Antibody mutations against a Poeciliinae pyrin domain

The target was a pyrin domain-containing protein from the Poeciliinae fishes, possibly just one domain of it. Its sequence was: VGISGEEGREELLLDSLEQLNRDEFQTFKWYLQQHELEGHRSIPTSYLEQAERTKTVSKMIENYTEDVAVTVAVTILKKQQRNDLAQKLSNAHPGDYAIT

The site was a largely polar surface of helices and loops, with an aromatic patch. The binder was an antibody Fv, which started as: VH: DVQLQESGPSLVKPSQTLSLTCSVTGDSVSSDDWSWIRKFPGNRLEYMGYVNHRGNTYYNPSLKSRISITRDTSKNQYYLDLNSVTTEDTATYYCANGNLDYWGQGTLVTVSA VL: DIVLTQSPATLSVTPGNSVSLSCRASQSILEFLHWYQQKSHESPRLLIKYTSKLLSGIPSRFSGSGSGTDFTLSINSVETEDFGMYFCQQQLKSPYTFGGGTKLEIK

All structures and binding effects were computed, not measured. Each trial was compared with the reference, the best design up to that point. Numbering is sequential along each chain. Binder residues are marked heavy or light, and unmarked residues are the target's.

The first trial changed light lysine 93 to tyrosine. The CDR-L3 lysine had rested against Lys79, Gln80 and Gln81. The mutation appeared highly unfavorable to predicted binding. No reliable pose emerged, but a rigid ring may have fitted this polar stretch less well than a flexible chain.

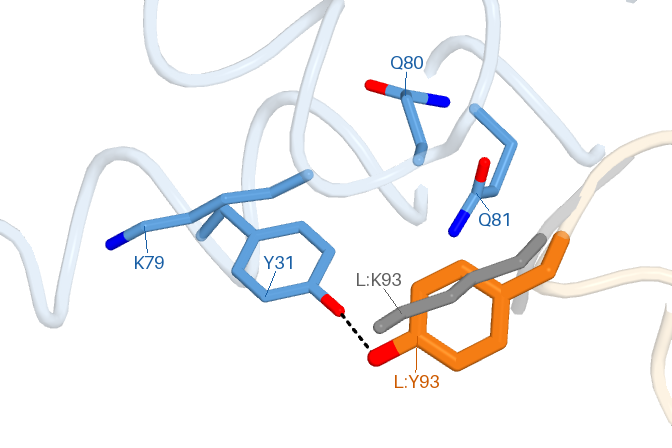
Light lysine 93 to tyrosine near Tyr31, Lys79, Gln80 and Gln81, with the old side chain gray, the new one orange and target residues blue. In every panel, a dashed line is a polar contact in that particular model; a bond that most other predictions lack is treated as absent in the text.

The second trial changed light lysine 93 to valine, replacing the same contacts. Predicted affinity fell sharply, again without a dependable pose. Both substitutes lacked lysine's charge and flexibility, so either property may have mattered.

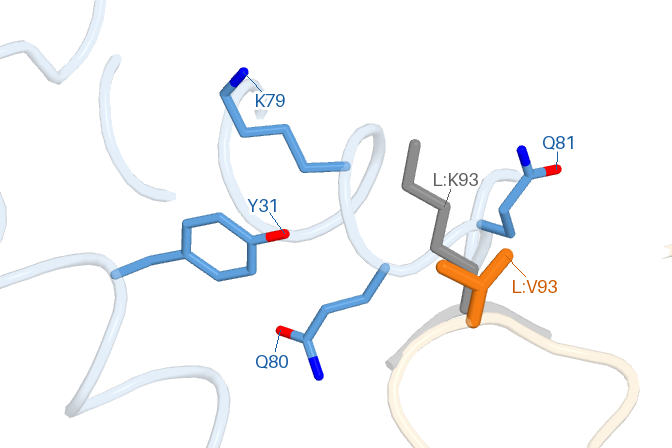
Light lysine 93 to valine near Tyr31, Lys79, Gln80 and Gln81.

Next came heavy arginine 54 to glutamine, in CDR-H2. The arginine had lain against Glu18 and formed a salt bridge with it. The target was predicted to find this variant a much looser partner. Its placement was uncertain, and a shorter, neutral side chain would have forfeited the charge pairing.

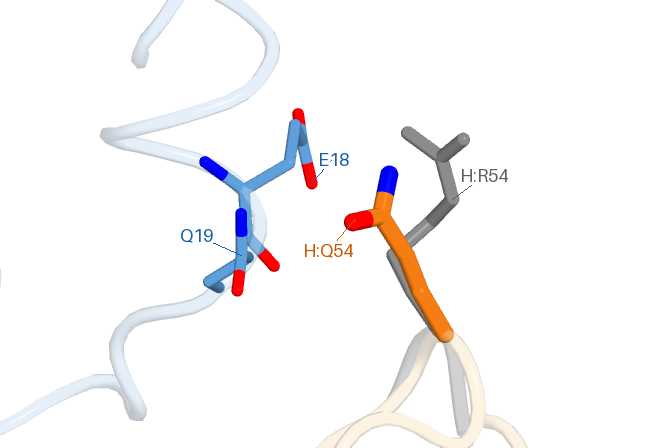
Heavy arginine 54 to glutamine, overlaid on the earlier pose, near Glu18 and Gln19.

Heavy histidine 53 to tyrosine altered the neighboring residue, which had hydrogen-bonded to Glu18. This variant was predicted to perform better than the reference, and replaced it. The tyrosine exchanged Glu18 for the target's Arg53, lying against it and making a hydrogen bond, while light Lys93 lost its packing with Lys79. The longer phenol probably suited arginine by offering both an aromatic face and an oxygen.

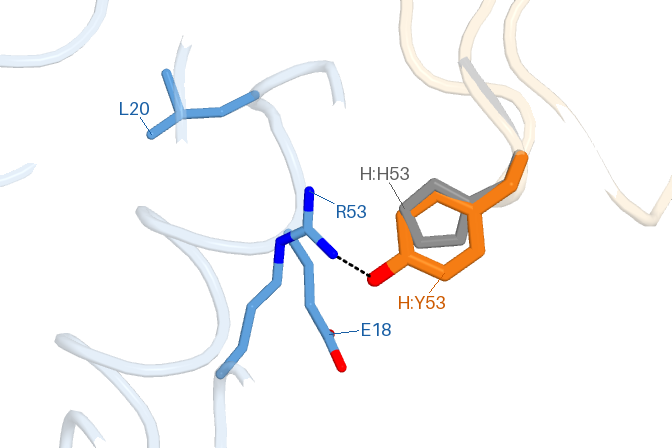
Heavy histidine 53 to tyrosine near the target's Glu18, Leu20 and Arg53.

The following trial changed heavy aspartate 33 to asparagine, in CDR-H1. The aspartate had touched Asn21 and hydrogen-bonded to the Arg22 backbone. Predicted binding went steeply downward, with no trustworthy pose. Since the shapes are similar, the charge probably mattered, a carboxylate being a strong acceptor for a backbone NH.

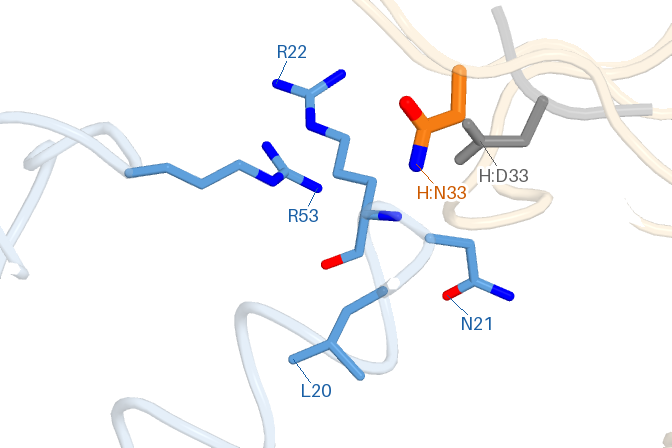
Heavy aspartate 33 to asparagine near Leu20, Asn21, Arg22 and Arg53.

Light lysine 49 to tyrosine changed a framework residue that had formed a salt bridge with Asp23. Carrying it, the binder was expected to bind far worse than the reference. The complex could not be modelled with confidence, though losing the positive charge was a plausible cause.

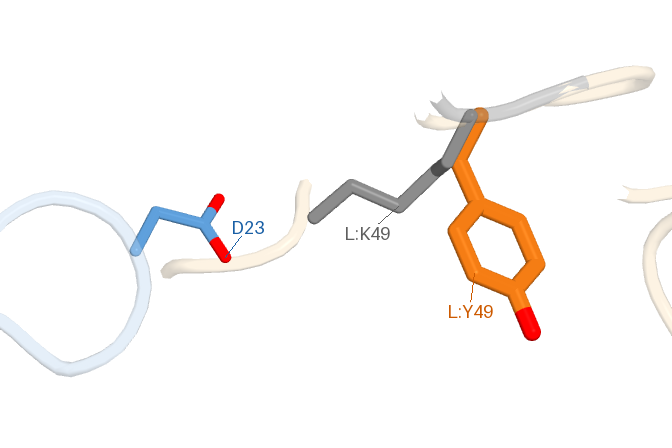
Light lysine 49 to tyrosine, overlaid on the earlier pose, near Asp23.

Heavy asparagine 52 to glutamine lengthened a CDR-H2 side chain that had hydrogen-bonded to the backbone of Glu18, Gln19 and Leu20. The mutation seemed strongly unfavorable to computed binding, and gave no reliable pose. Backbone groups have little freedom to adjust, so the extra methylene may have pushed the amide out of register.

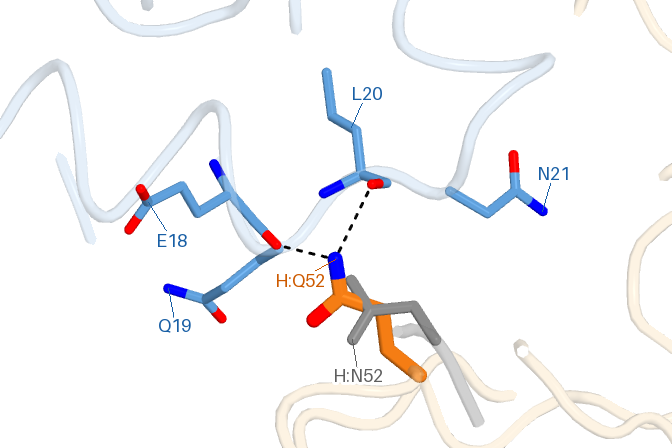
Heavy asparagine 52 to glutamine near Glu18, Gln19, Leu20 and Asn21.

Light tyrosine 96 to tryptophan came next, in CDR-L3. The tyrosine had pressed against Glu24 and hydrogen-bonded to it. With tryptophan introduced, predicted affinity rose, and this design, retaining heavy Tyr53, became the reference. The indole gave up that bond but spread across Asn21, Asp23 and Glu24, and the light Ser94 backbone gained a hydrogen bond to Gln81. Broader coverage apparently outweighed the lost polar contact.

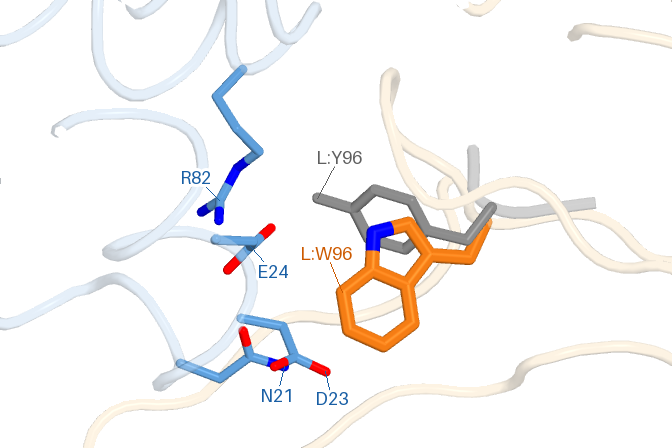
Light tyrosine 96 to tryptophan near Asn21, Asp23, Glu24 and Arg82.

In the same loop, light leucine 92 to alanine shortened a side chain that had leaned on Tyr31. The result was a looser predicted partner for the target. Alanine only grazed Lys79 and Gln80, and light Ser94 lost its bond to Gln81. New contacts from light Leu30 to Tyr31 and light Gln91 to Asp23 did not compensate, which suggested that leucine's hydrophobic reach was useful.

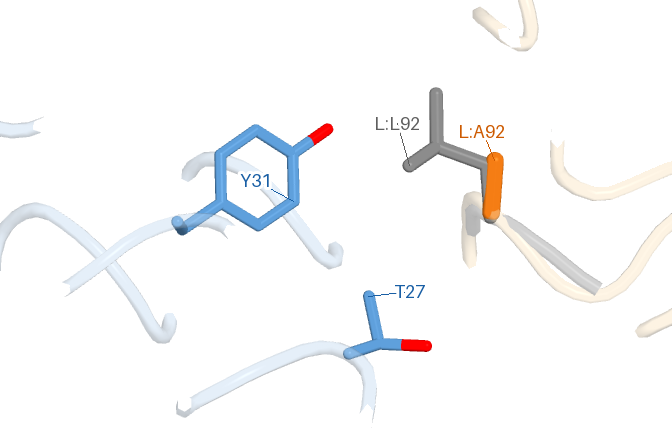
Light leucine 92 to alanine near Thr27 and Tyr31.

Heavy aspartate 33 to threonine revisited the contact with Asn21 and the Arg22 backbone. The variant performed far worse than the reference in the predictions, and its pose was unresolved. Threonine, like asparagine, is polar but neutral, which strengthened the case for a carboxylate here.

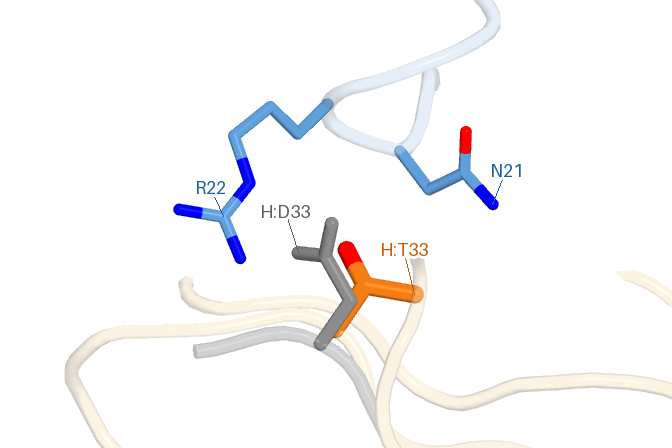
Heavy aspartate 33 to threonine, overlaid on the earlier pose, near Asn21 and Arg22.

Another trial changed heavy tyrosine 50 to histidine. This CDR-H2 tyrosine had packed against Leu20, Asn21 and Glu24, hydrogen-bonding to Glu24, Arg82 and the backbone of Gln19 and Asn21. The direction of predicted binding was sharply downward. No dependable pose was found, and histidine was probably too short to span that network.

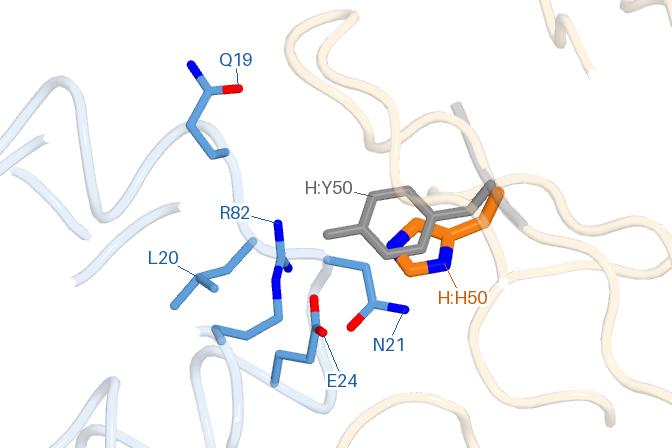
Heavy tyrosine 50 to histidine, overlaid on the earlier pose, near Gln19, Leu20, Asn21, Glu24 and Arg82.

Light phenylalanine 32 to isoleucine replaced a CDR-L1 ring that had sat against Thr27 and Trp30. With it, the binder was predicted to bind much worse than the reference. Isoleucine still touched both residues. Light Leu30 shifted from Trp30 to Tyr31, light Glu31 met Trp30, and heavy Asn52 met Asn21. These contacts did not explain the drop, though a branched side chain may have matched Trp30 less well than a flat ring.

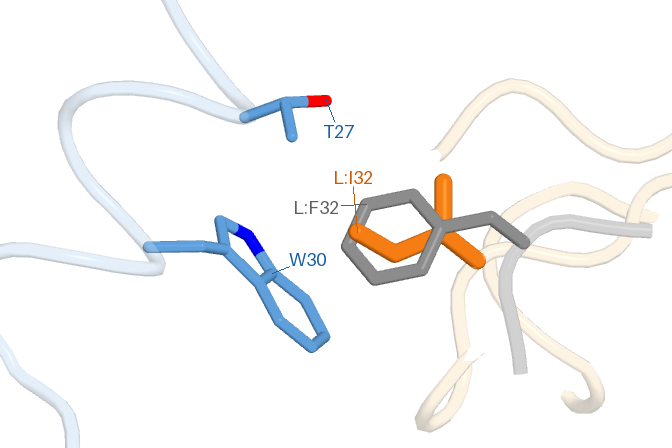
Light phenylalanine 32 to isoleucine near Thr27 and Trp30.

Light serine 94 to leucine enlarged a CDR-L3 residue that had touched Arg82 and used its backbone to hydrogen-bond with Gln81 and the Gln80 backbone. The mutation looked very unfavorable to predicted binding, and the variant could not be placed reliably. Such bonds need a close approach, which leucine's bulk may have blocked.

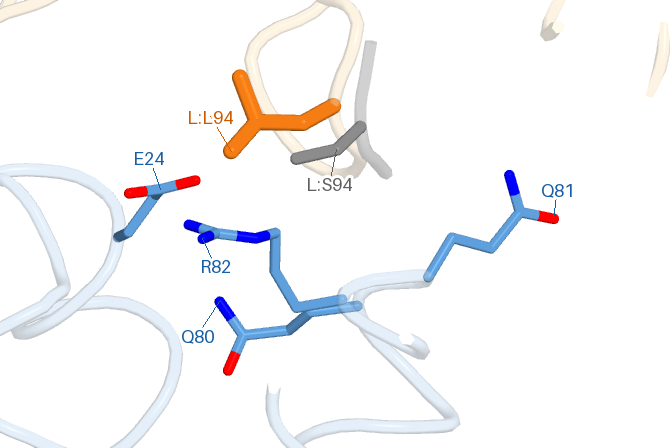
Light serine 94 to leucine, overlaid on the earlier pose, near Glu24, Gln80, Gln81 and Arg82.

Light phenylalanine 32 to leucine returned to the ring beside Thr27 and Trp30. Computed affinity fell a long way. Leucine kept both contacts, but light Trp96 lost Asn21 and Asp23. Elsewhere, light Gln91 met Asp23, light Lys93 packed against Lys79, and light Ser94 bonded to the Gln81 backbone. Since both aliphatic substitutes fared badly, the aromatic ring itself probably mattered.

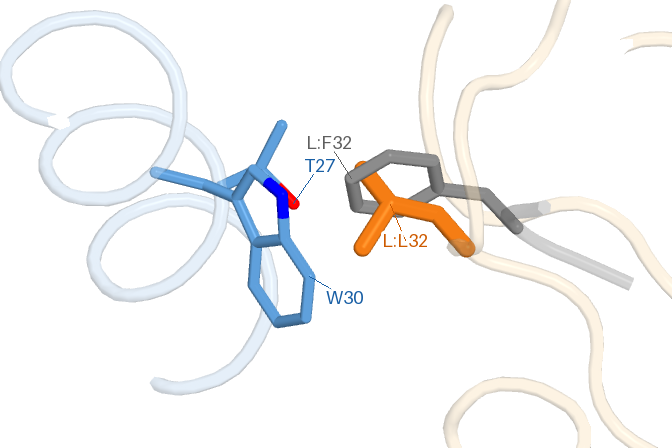
Light phenylalanine 32 to leucine near Thr27 and Trp30.

Heavy asparagine 56 to tryptophan changed a CDR-H2 residue that had touched Gln19 and hydrogen-bonded to the Glu18 backbone. The target was predicted to find this an essentially unchanged partner, and the reference stayed. Tryptophan kept the Gln19 contact without the hydrogen bond, and light Trp96 lost its packing with Glu24. The larger surface may have offset those losses.

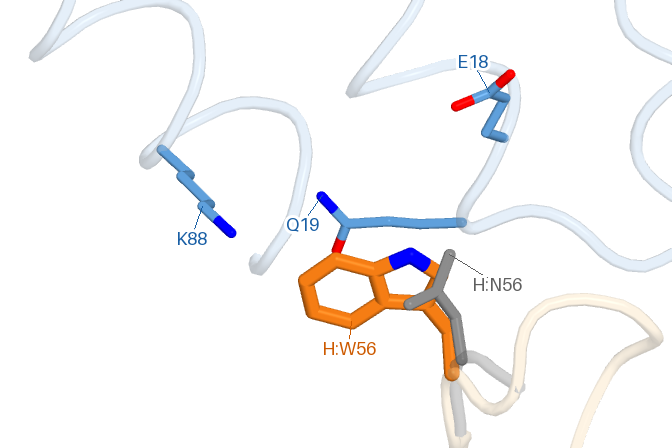
Heavy asparagine 56 to tryptophan near Glu18, Gln19 and Lys88.

Heavy asparagine 52 to serine shortened the side chain that, in this reference, bonded to the backbone of Glu18 and Leu20. Its predicted performance was far below the reference's. Serine merely brushed Glu18. Together with the glutamine result, this suggested that the position needed an amide at asparagine's length.

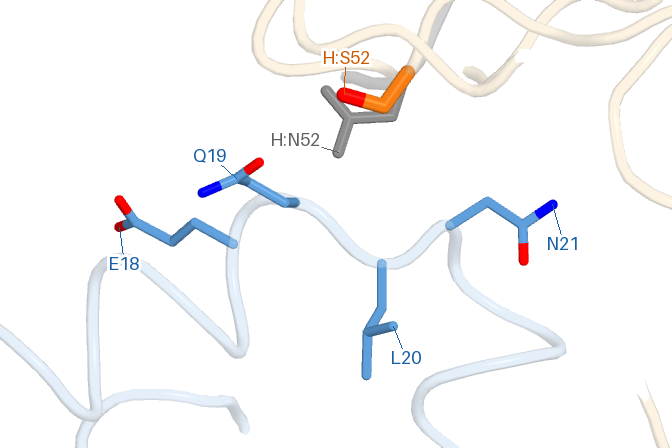
Heavy asparagine 52 to serine near Glu18, Gln19, Leu20 and Asn21.

Light lysine 49 to tyrosine was tried again, now alongside light Trp96, with the lysine still paired to Asp23. Predicted binding moved downward. The tyrosine made no consistent target contact, and light Trp96 lost its packing with Glu24. In both backgrounds, the missing salt bridge was the likeliest cause.

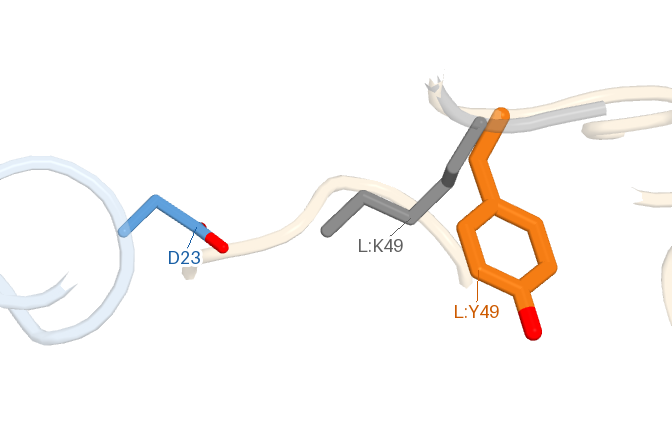
Light lysine 49 to tyrosine near Asp23.

The best design carried heavy histidine 53 to tyrosine and light tyrosine 96 to tryptophan. It was predicted to bind far better than the start, with moderate confidence in the modelled interface. Its sequence was: VH: DVQLQESGPSLVKPSQTLSLTCSVTGDSVSSDDWSWIRKFPGNRLEYMGYVNYRGNTYYNPSLKSRISITRDTSKNQYYLDLNSVTTEDTATYYCANGNLDYWGQGTLVTVSA VL: DIVLTQSPATLSVTPGNSVSLSCRASQSILEFLHWYQQKSHESPRLLIKYTSKLLSGIPSRFSGSGSGTDFTLSINSVETEDFGMYFCQQQLKSPWTFGGGTKLEIK

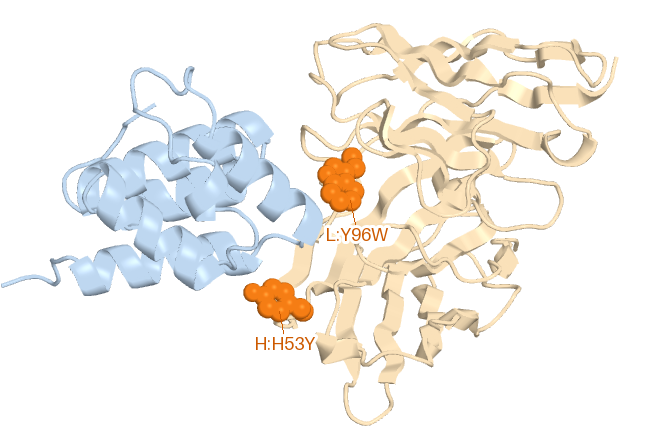
The final complex, with the target pale blue, the binder pale orange and the side chains that differ from the start as orange spheres.

For this target, the predictions favored opposite charges facing its acids, with heavy Arg54 at Glu18 and light Lys49 at Asp23. The backbone from Glu18 to Arg22 called for closely fitted polar partners: heavy Asp33, Asn52 and Tyr50, the last also reaching Glu24 and Arg82. Aromatic rings were preferred at heavy 53 (tyrosine against the target's Arg53), light 96 (tryptophan over Asn21, Asp23 and Glu24) and light 32 (phenylalanine against Trp30). Light Leu92 covered Tyr31, while the stretch from Lys79 to Arg82 favored a flexible lysine at light 93 and a small serine at light 94. Heavy 56 tolerated bulk without gain, and the salt bridge from heavy Asp32 to Arg22 went untested.

The predictions argued against neutralizing heavy 33, heavy 54, light 49 or light 93, resizing heavy 52, shrinking heavy 50 or light 92, enlarging light 94, and making light 32 aliphatic.